# Substitutions in a helical minibinder against a peptidase M15A domain

## The starting design

The starting design was a 79-residue minibinder with three helices, modelled against a Peptidase M15A C-terminal domain-containing protein from Betaproteobacteria.

Target sequence: MITLNQYVGPHRNSPDWTPTREQNATKLLAACAALEVEMSDAGVAFPDNPATGSGVSGQTFGGFRPQDCPQGAANSSHKQGQAVDRYDPDGEIDAWLMANQDRLVFHGLYIEHPSATPRWSHWTTRAPGSGNRVFYP

Starting binder sequence: NDDDSSSLESRQRRRRAAREAARASGAESEEEEFIFDIEDMIDFLIEVERRLVERGMSPEEVAYIVERVAIVLIEQLLQ

The binder lay mostly along one target helix. Its first helix met target Glu22, Gln23, Thr26 and Lys27. From the second, Phe44, Glu47, Val48, Arg51 and Leu52 covered an alanine-rich stretch of the target between Thr26 and Ala34, while binder Arg55 and Met57 leaned on target Phe106. The third helix spanned target Ala33, Ala34, Val37, Asp41 and the N-terminal Met1.

All structures and binding effects here were computed, and only experiments could confirm them. Each mutant was compared with its parent, the best design up to that point, and its substitutions were kept only if it ranked better.

## E9A

E9A left predicted affinity about the same. In helix 1, Glu9 had only grazed target Pro19, Thr20 and Gln23, and alanine still brushed Gln23, so the carboxylate probably contributed little. Binder Ser5 lost its hydrogen bond to target Lys27 without evident cost.

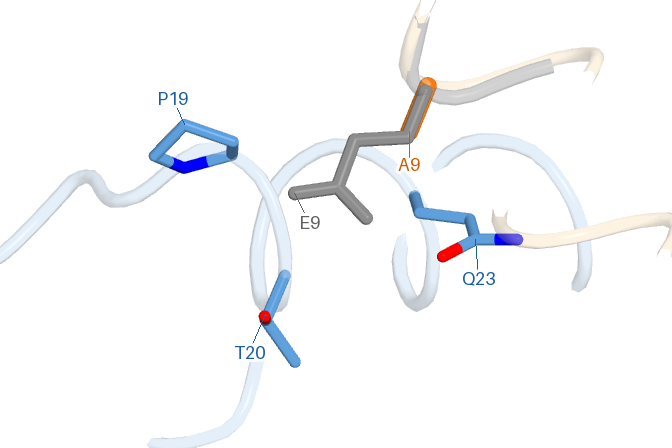
E9A beside target Pro19, Thr20 and Gln23, with the old side chain gray, the new one orange and target residues blue. Throughout, dashed lines are the polar contacts of just the one model drawn; the text counts only contacts that most of the models share.

## V69M and Q76I

The V69M, Q76I mutant ranked far worse. In the parent's third helix, Val69 had rested against target Met1 and Ala33, and Gln76 had hydrogen-bonded to the Met1 backbone. Isoleucine's side chain cannot make that bond, but the mutant could not be placed reliably, leaving the cause unresolved.

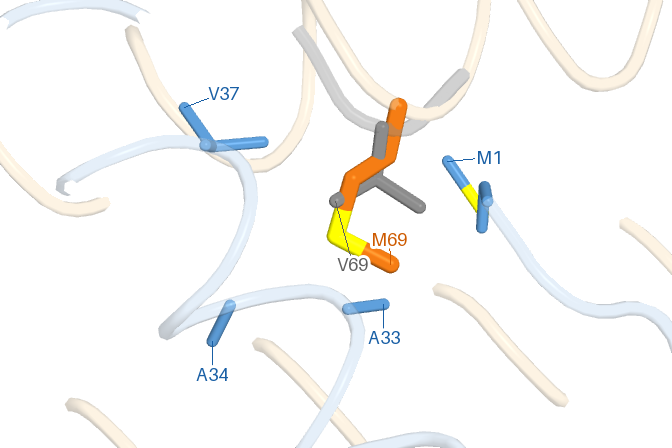
V69M with target Met1, Ala33, Ala34 and Val37.

## Q12S and V69M

Pairing Q12S with V69M sharply decreased predicted affinity. Binder Ser12 hydrogen-bonded to target Glu22, whereas glutamine had bonded to Thr26. Met69 kept valine's target partners, Met1 and Ala33, but binder Glu47 came away from target Thr26 and Ala30. The longer methionine may have disturbed the fit, although neither substitution was tested alone.

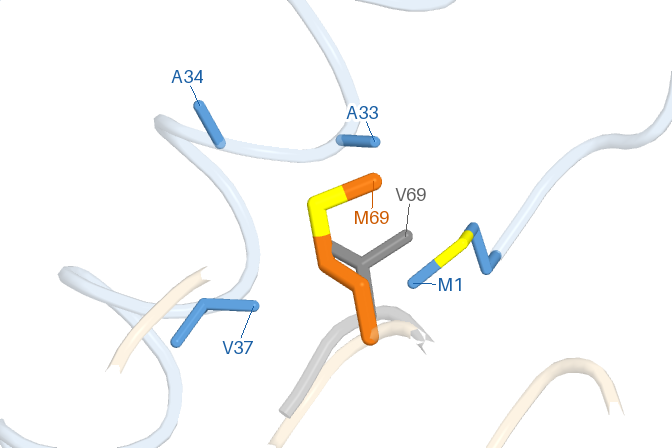
V69M near target Met1, Ala33, Ala34 and Val37.

## E47D

E47D came out far behind in the prediction. Glu47, in helix 2, had lain across target Thr26 and Ala30, while aspartate scarcely reached Thr26. Binder Ser5 also lost its hydrogen bonds to target Gln23 and Lys27. Since the charge was unchanged, glutamate's extra methylene seemed important for reaching this surface.

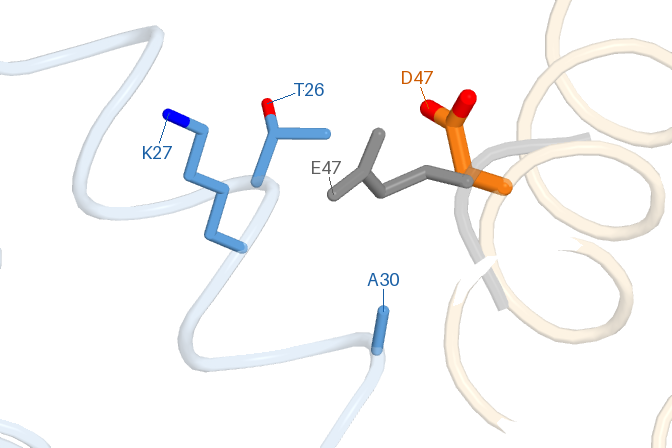
E47D facing target Thr26, Lys27 and Ala30.

## E47D and R55E

With E47D and R55E together, predicted affinity was much lower. The binder adopted a different pose, in which Asp47 and Glu55 formed salt bridges with target Arg65 and Arg119, respectively. These replaced the contacts of Glu47 with target Thr26 and Ala30, and of Arg55 with target Phe106 and His107. E47D had been damaging alone, so the effect of the charge reversal remained unclear.

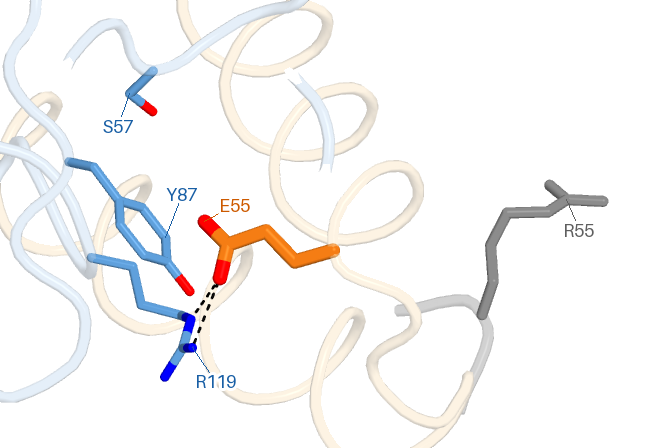
R55E with target Ser57, Tyr87 and Arg119, the parent overlaid on the new pose.

## E47R

E47R was predicted to diminish binding greatly. No dependable pose emerged to show what became of the contacts with target Thr26 and Ala30. With both a shorter acid and a longer base faring poorly, the position appeared to need glutamate's particular size, and perhaps its charge.

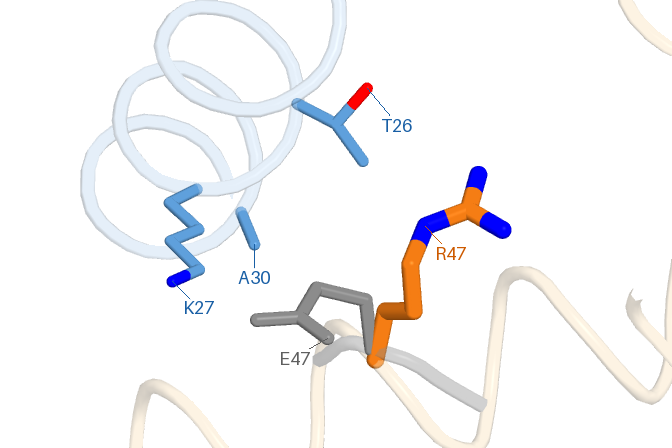
E47R laid onto the parent's pose, beside target Thr26, Lys27 and Ala30.

## F44W

The F44W mutant ranked worse. Tryptophan in helix 2 retained phenylalanine's contacts with target Leu29, Ala30 and Ala33, reached Ile2 and Thr3, and hydrogen-bonded to the Leu29 backbone. These gains did not explain the decline. One possible cost was that binder Asp40 came near the similarly charged target Glu22.

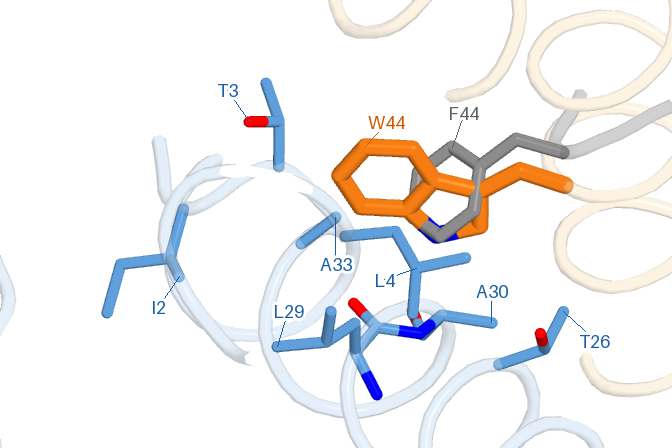
F44W among target Ile2, Thr3, Leu29, Ala30 and Ala33.

## R16K and R68L

Combining R16K and R68L decreased predicted affinity steeply. The parent's Arg16 and Arg68 had formed salt bridges with target Glu22 and Asp41, at opposite ends of the target helix. In the mutant's altered pose, Lys16 had no stable partner and Leu68 lay against target Thr26, Lys27 and Ala30. One or both bridges may have helped align the binder.

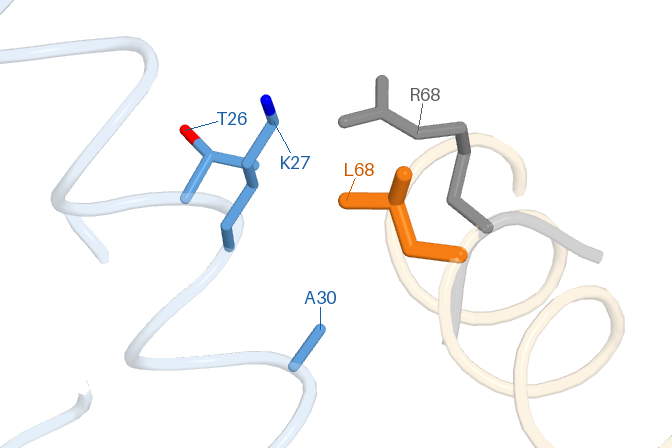
R68L with target Thr26, Lys27 and Ala30, the parent overlaid on the new pose.

## Q12A

Q12A ranked level with the parent. Alanine gave up glutamine's hydrogen bond to target Thr26 and sat against Pro19 and Glu22. Nearby in helix 1, Arg13 reached target Pro19 and Arg15 formed a salt bridge with target Glu22, possibly compensating. This tolerance hinted that V69M had been the costlier partner of Q12S.

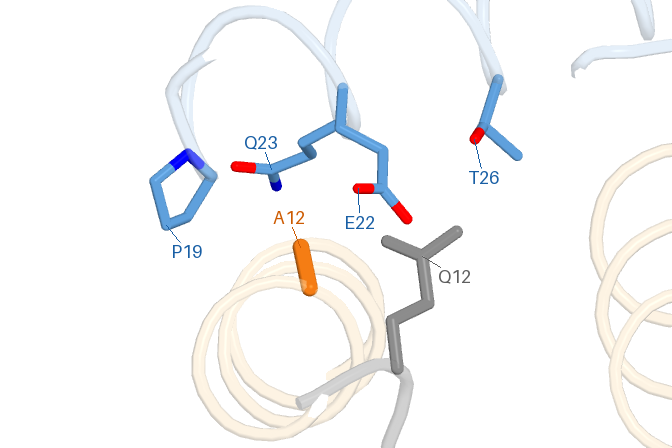
Q12A beside target Pro19, Glu22, Gln23 and Thr26.

## E47W and I65F

The mutant carrying E47W and I65F came out far behind in the prediction. Its placement was too uncertain to assign contacts. Binder Glu47 had fitted against target Thr26 and Ala30, and binder Ile65 against target Ala34 and Val37, so either aromatic ring might have crowded the closely apposed helices.

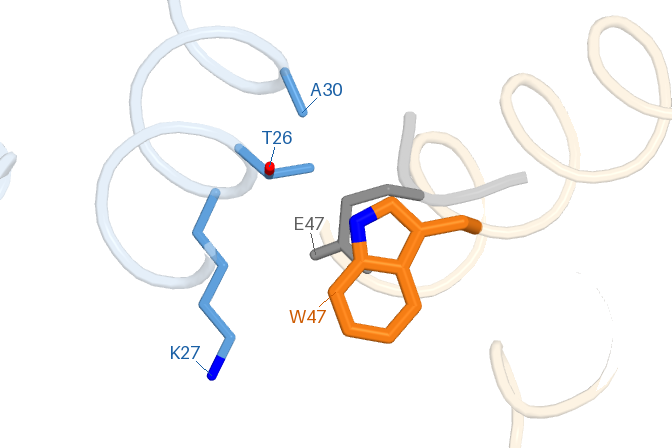
E47W laid onto the parent's pose, near target Thr26, Lys27 and Ala30.

## E20R

E20R was predicted to boost binding, and this mutant became the parent. Neither side chain at this helix 1 position touched the target consistently. However, binder Arg16 gained packing and a hydrogen bond to the backbone at target Thr18, and binder Phe34 reached target Arg12. The benefit was presumably indirect, perhaps because the charge reversal altered how helix 1 settled.

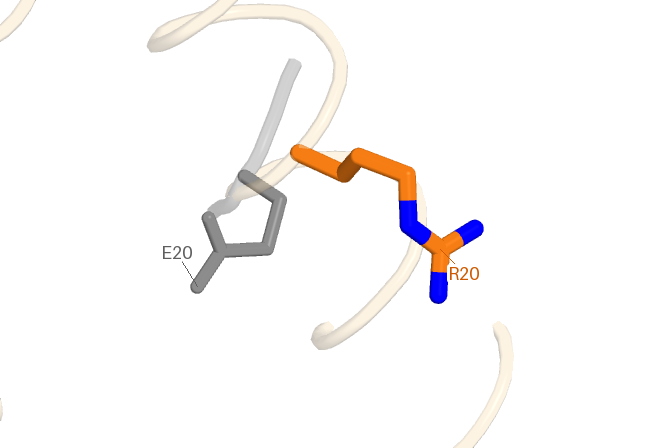
E20R with the earlier binder overlaid on the new pose and no target residue near enough to draw.

## R16P

Adding R16P to the E20R parent made little difference to predicted affinity. Proline lost arginine's contacts with target Trp17, Thr18 and Pro19, and binder Leu8 and Gln12 also lost contacts. A new salt bridge from binder Arg20 to target Glu22 may have offset this, even though proline usually disrupts helices.

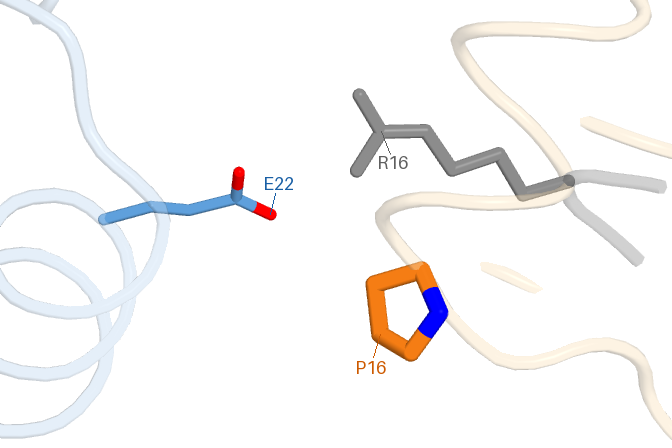
R16P and target Glu22, with the parent overlaid on the new pose.

## S5N and R23E

S5N with R23E came out about even in the prediction. Ser5 had no persistent contact in this parent, whereas Asn5 made hydrogen bonds with target Gln23 and Lys27. Binder position 23 stayed at the margin, near target Asn13. Contacts lost by binder Leu8, Gln12 and Arg16 may have cancelled any gain.

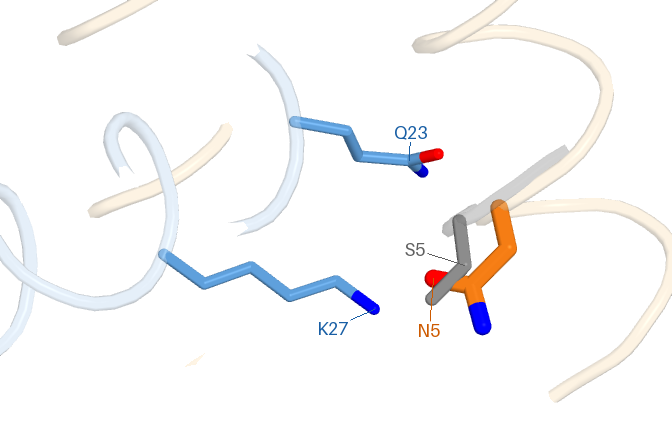
S5N beside target Gln23 and Lys27.

## R55Y and Q76T

Together, R55Y and Q76T ranked far worse. Binder Arg55 had packed against target Phe106 and His107 and hydrogen-bonded to the Phe106 backbone, while binder Gln76 had bonded to the target's Met1 backbone. A rigid tyrosine and a short threonine might not reproduce those bonds, but no trustworthy pose was available to check.

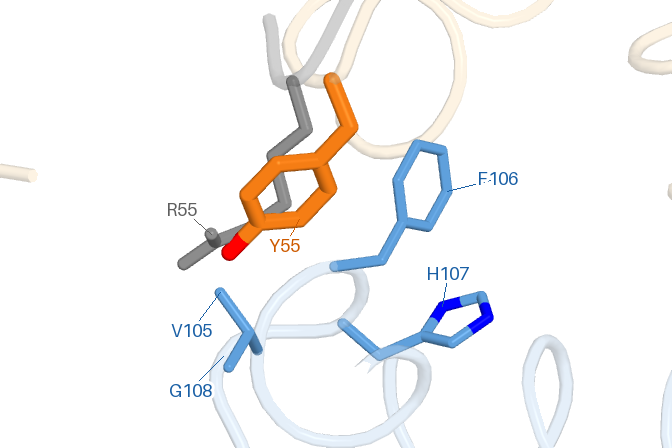
R55Y with target Val105, Phe106, His107 and Gly108.

## R16P and F44Y

For R16P plus F44Y, predicted affinity was far lower. The binder shifted, Pro16 found no lasting partner, and Tyr44 left the target's Leu29, Ala30 and Ala33 to skim Met1 and Val37. Because R16P alone had been tolerated, F44Y was implicated, at least in this combination. Its hydroxyl was probably hard to bury on that nonpolar patch.

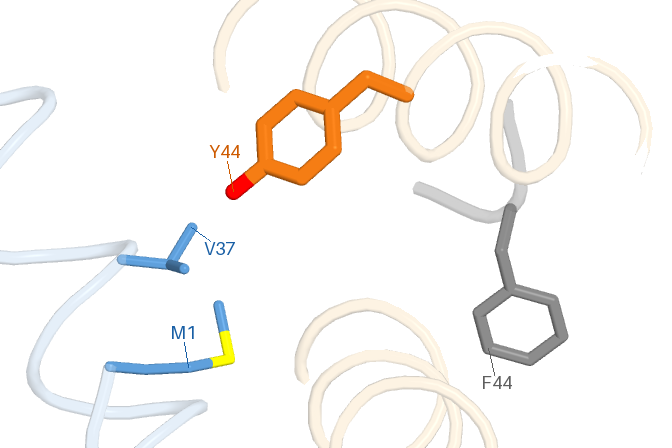
F44Y with target Met1 and Val37, the parent overlaid on the new pose.

## M57L

M57L decreased predicted affinity. In the loop after helix 2, leucine still touched target Phe106, as methionine had, but distant binder residues Leu8, Gln12 and Arg16 lost contacts. The local contacts offered no explanation, though flexible, unbranched methionine may have fitted the aromatic ring better.

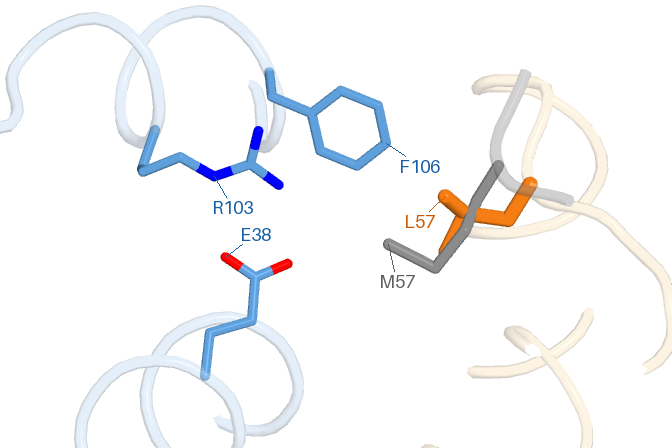
M57L near target Glu38, Arg103 and Phe106.

## F34D and R51L

The F34D, R51L mutant ranked about the same as the parent. In helix 2, Asp34 exchanged packing against target Asn5 and Arg12 for a backbone hydrogen bond with Asn5. Leu51 rested on target Lys27 and Ala30, whereas arginine had touched Ala31 and bonded to the His107 backbone. Both exchanges may have been harmless, or their effects may have cancelled.

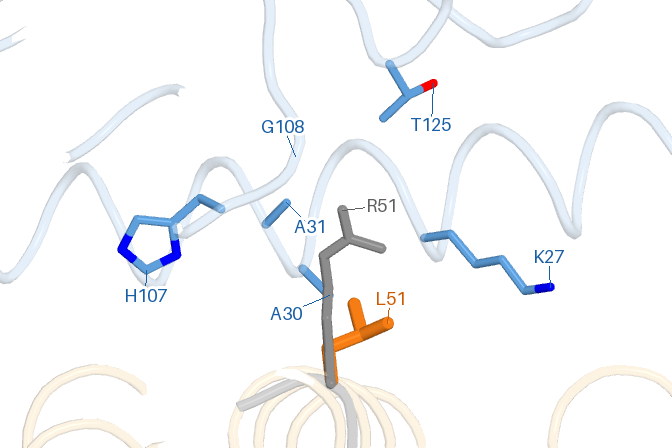
R51L with target Lys27, Ala30, Ala31 and His107.

## R16F and D40E

R16F with D40E increased predicted affinity, and both were carried forward. Phe16 lacked arginine's hydrogen bonds to the target backbone but covered target Trp17, Thr18, Pro19 and Glu22. In helix 2, Asp40 had made no stable contact, while the longer Glu40 reached target Leu4, despite approaching the negative Glu22. Binder Arg13 and Arg20 gained hydrogen bonds to target Thr20 and the Arg12 backbone, respectively. Broader packing plausibly helped, but neither substitution could be credited separately.

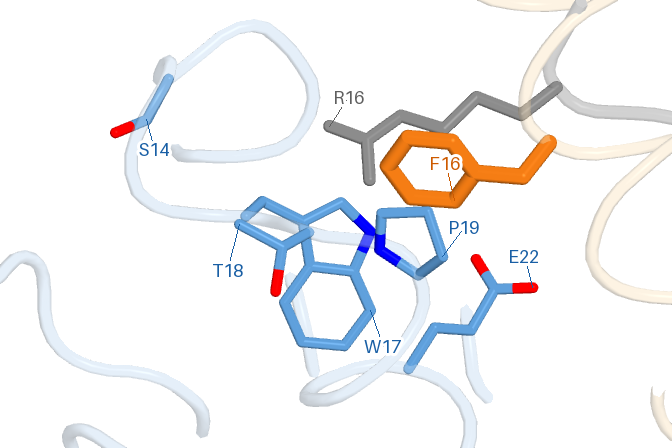
R16F beside target Ser14, Trp17, Thr18, Pro19 and Glu22.

## Q76E

On this new parent, Q76E was predicted to diminish binding. Glutamate lost the hydrogen bond to the target's Met1 backbone and only brushed Met1 and Thr3, while binder Leu73 also left Met1. Glutamine's amide can donate a hydrogen bond and a carboxylate cannot, which likely mattered here.

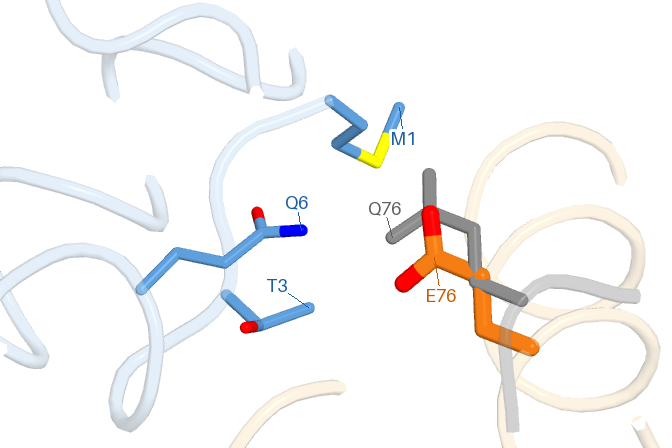
Q76E near target Met1, Thr3 and Gln6.

## The final design

The best design carried R16F, E20R and D40E. It ranked far better than the starting design, and its interface was predicted with confidence.

Final binder sequence: NDDDSSSLESRQRRRFAARRAARASGAESEEEEFIFDIEEMIDFLIEVERRLVERGMSPEEVAYIVERVAIVLIEQLLQ

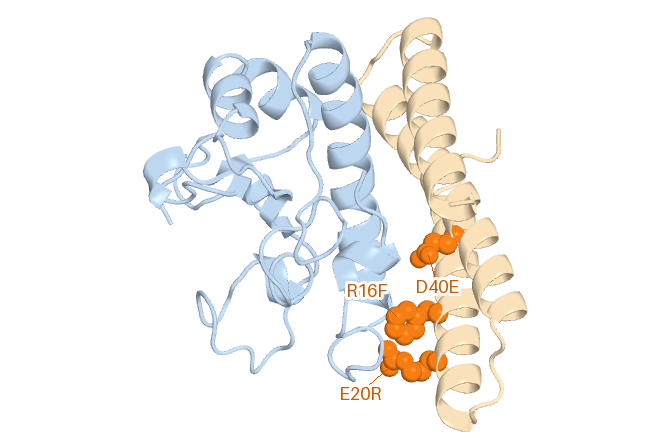
The final complex, with the target pale blue, the binder pale orange and side chains that differ from the start as orange spheres.

## What this target wants from a binder

The predictions favored a closely fitted surface over the target helix from Thr26 to Val37. Binder Phe44 and Glu47 appeared central, supported by Val48, Leu52, Ile65 and Val69. Position 44 did best with a plain phenyl ring, and position 47 with glutamate rather than aspartate or arginine.

Around this core, the models preferred flexible Met57 against target Phe106 and the Gln76 amide at the target's Met1 backbone. They also favored keeping binder Arg55 by target Phe106 and binder Arg68 by target Asp41, although these arginines were changed only alongside other residues.

The periphery offered more freedom. Helix 1 tolerated several substitutions, and predicted affinity rose with binder Arg20, then with aromatic Phe16 over the target's Trp17 to Pro19 segment together with binder Glu40 at target Leu4.

The predictions argued against enlarging or hydroxylating binder Phe44, resizing Glu47, putting leucine at 57 or removing the amide at 76. With less certainty, they also disfavored bulkier residues at 65 and 69. Added contacts alone did not ensure a better ranking, and the designs that advanced all left the core side chains intact.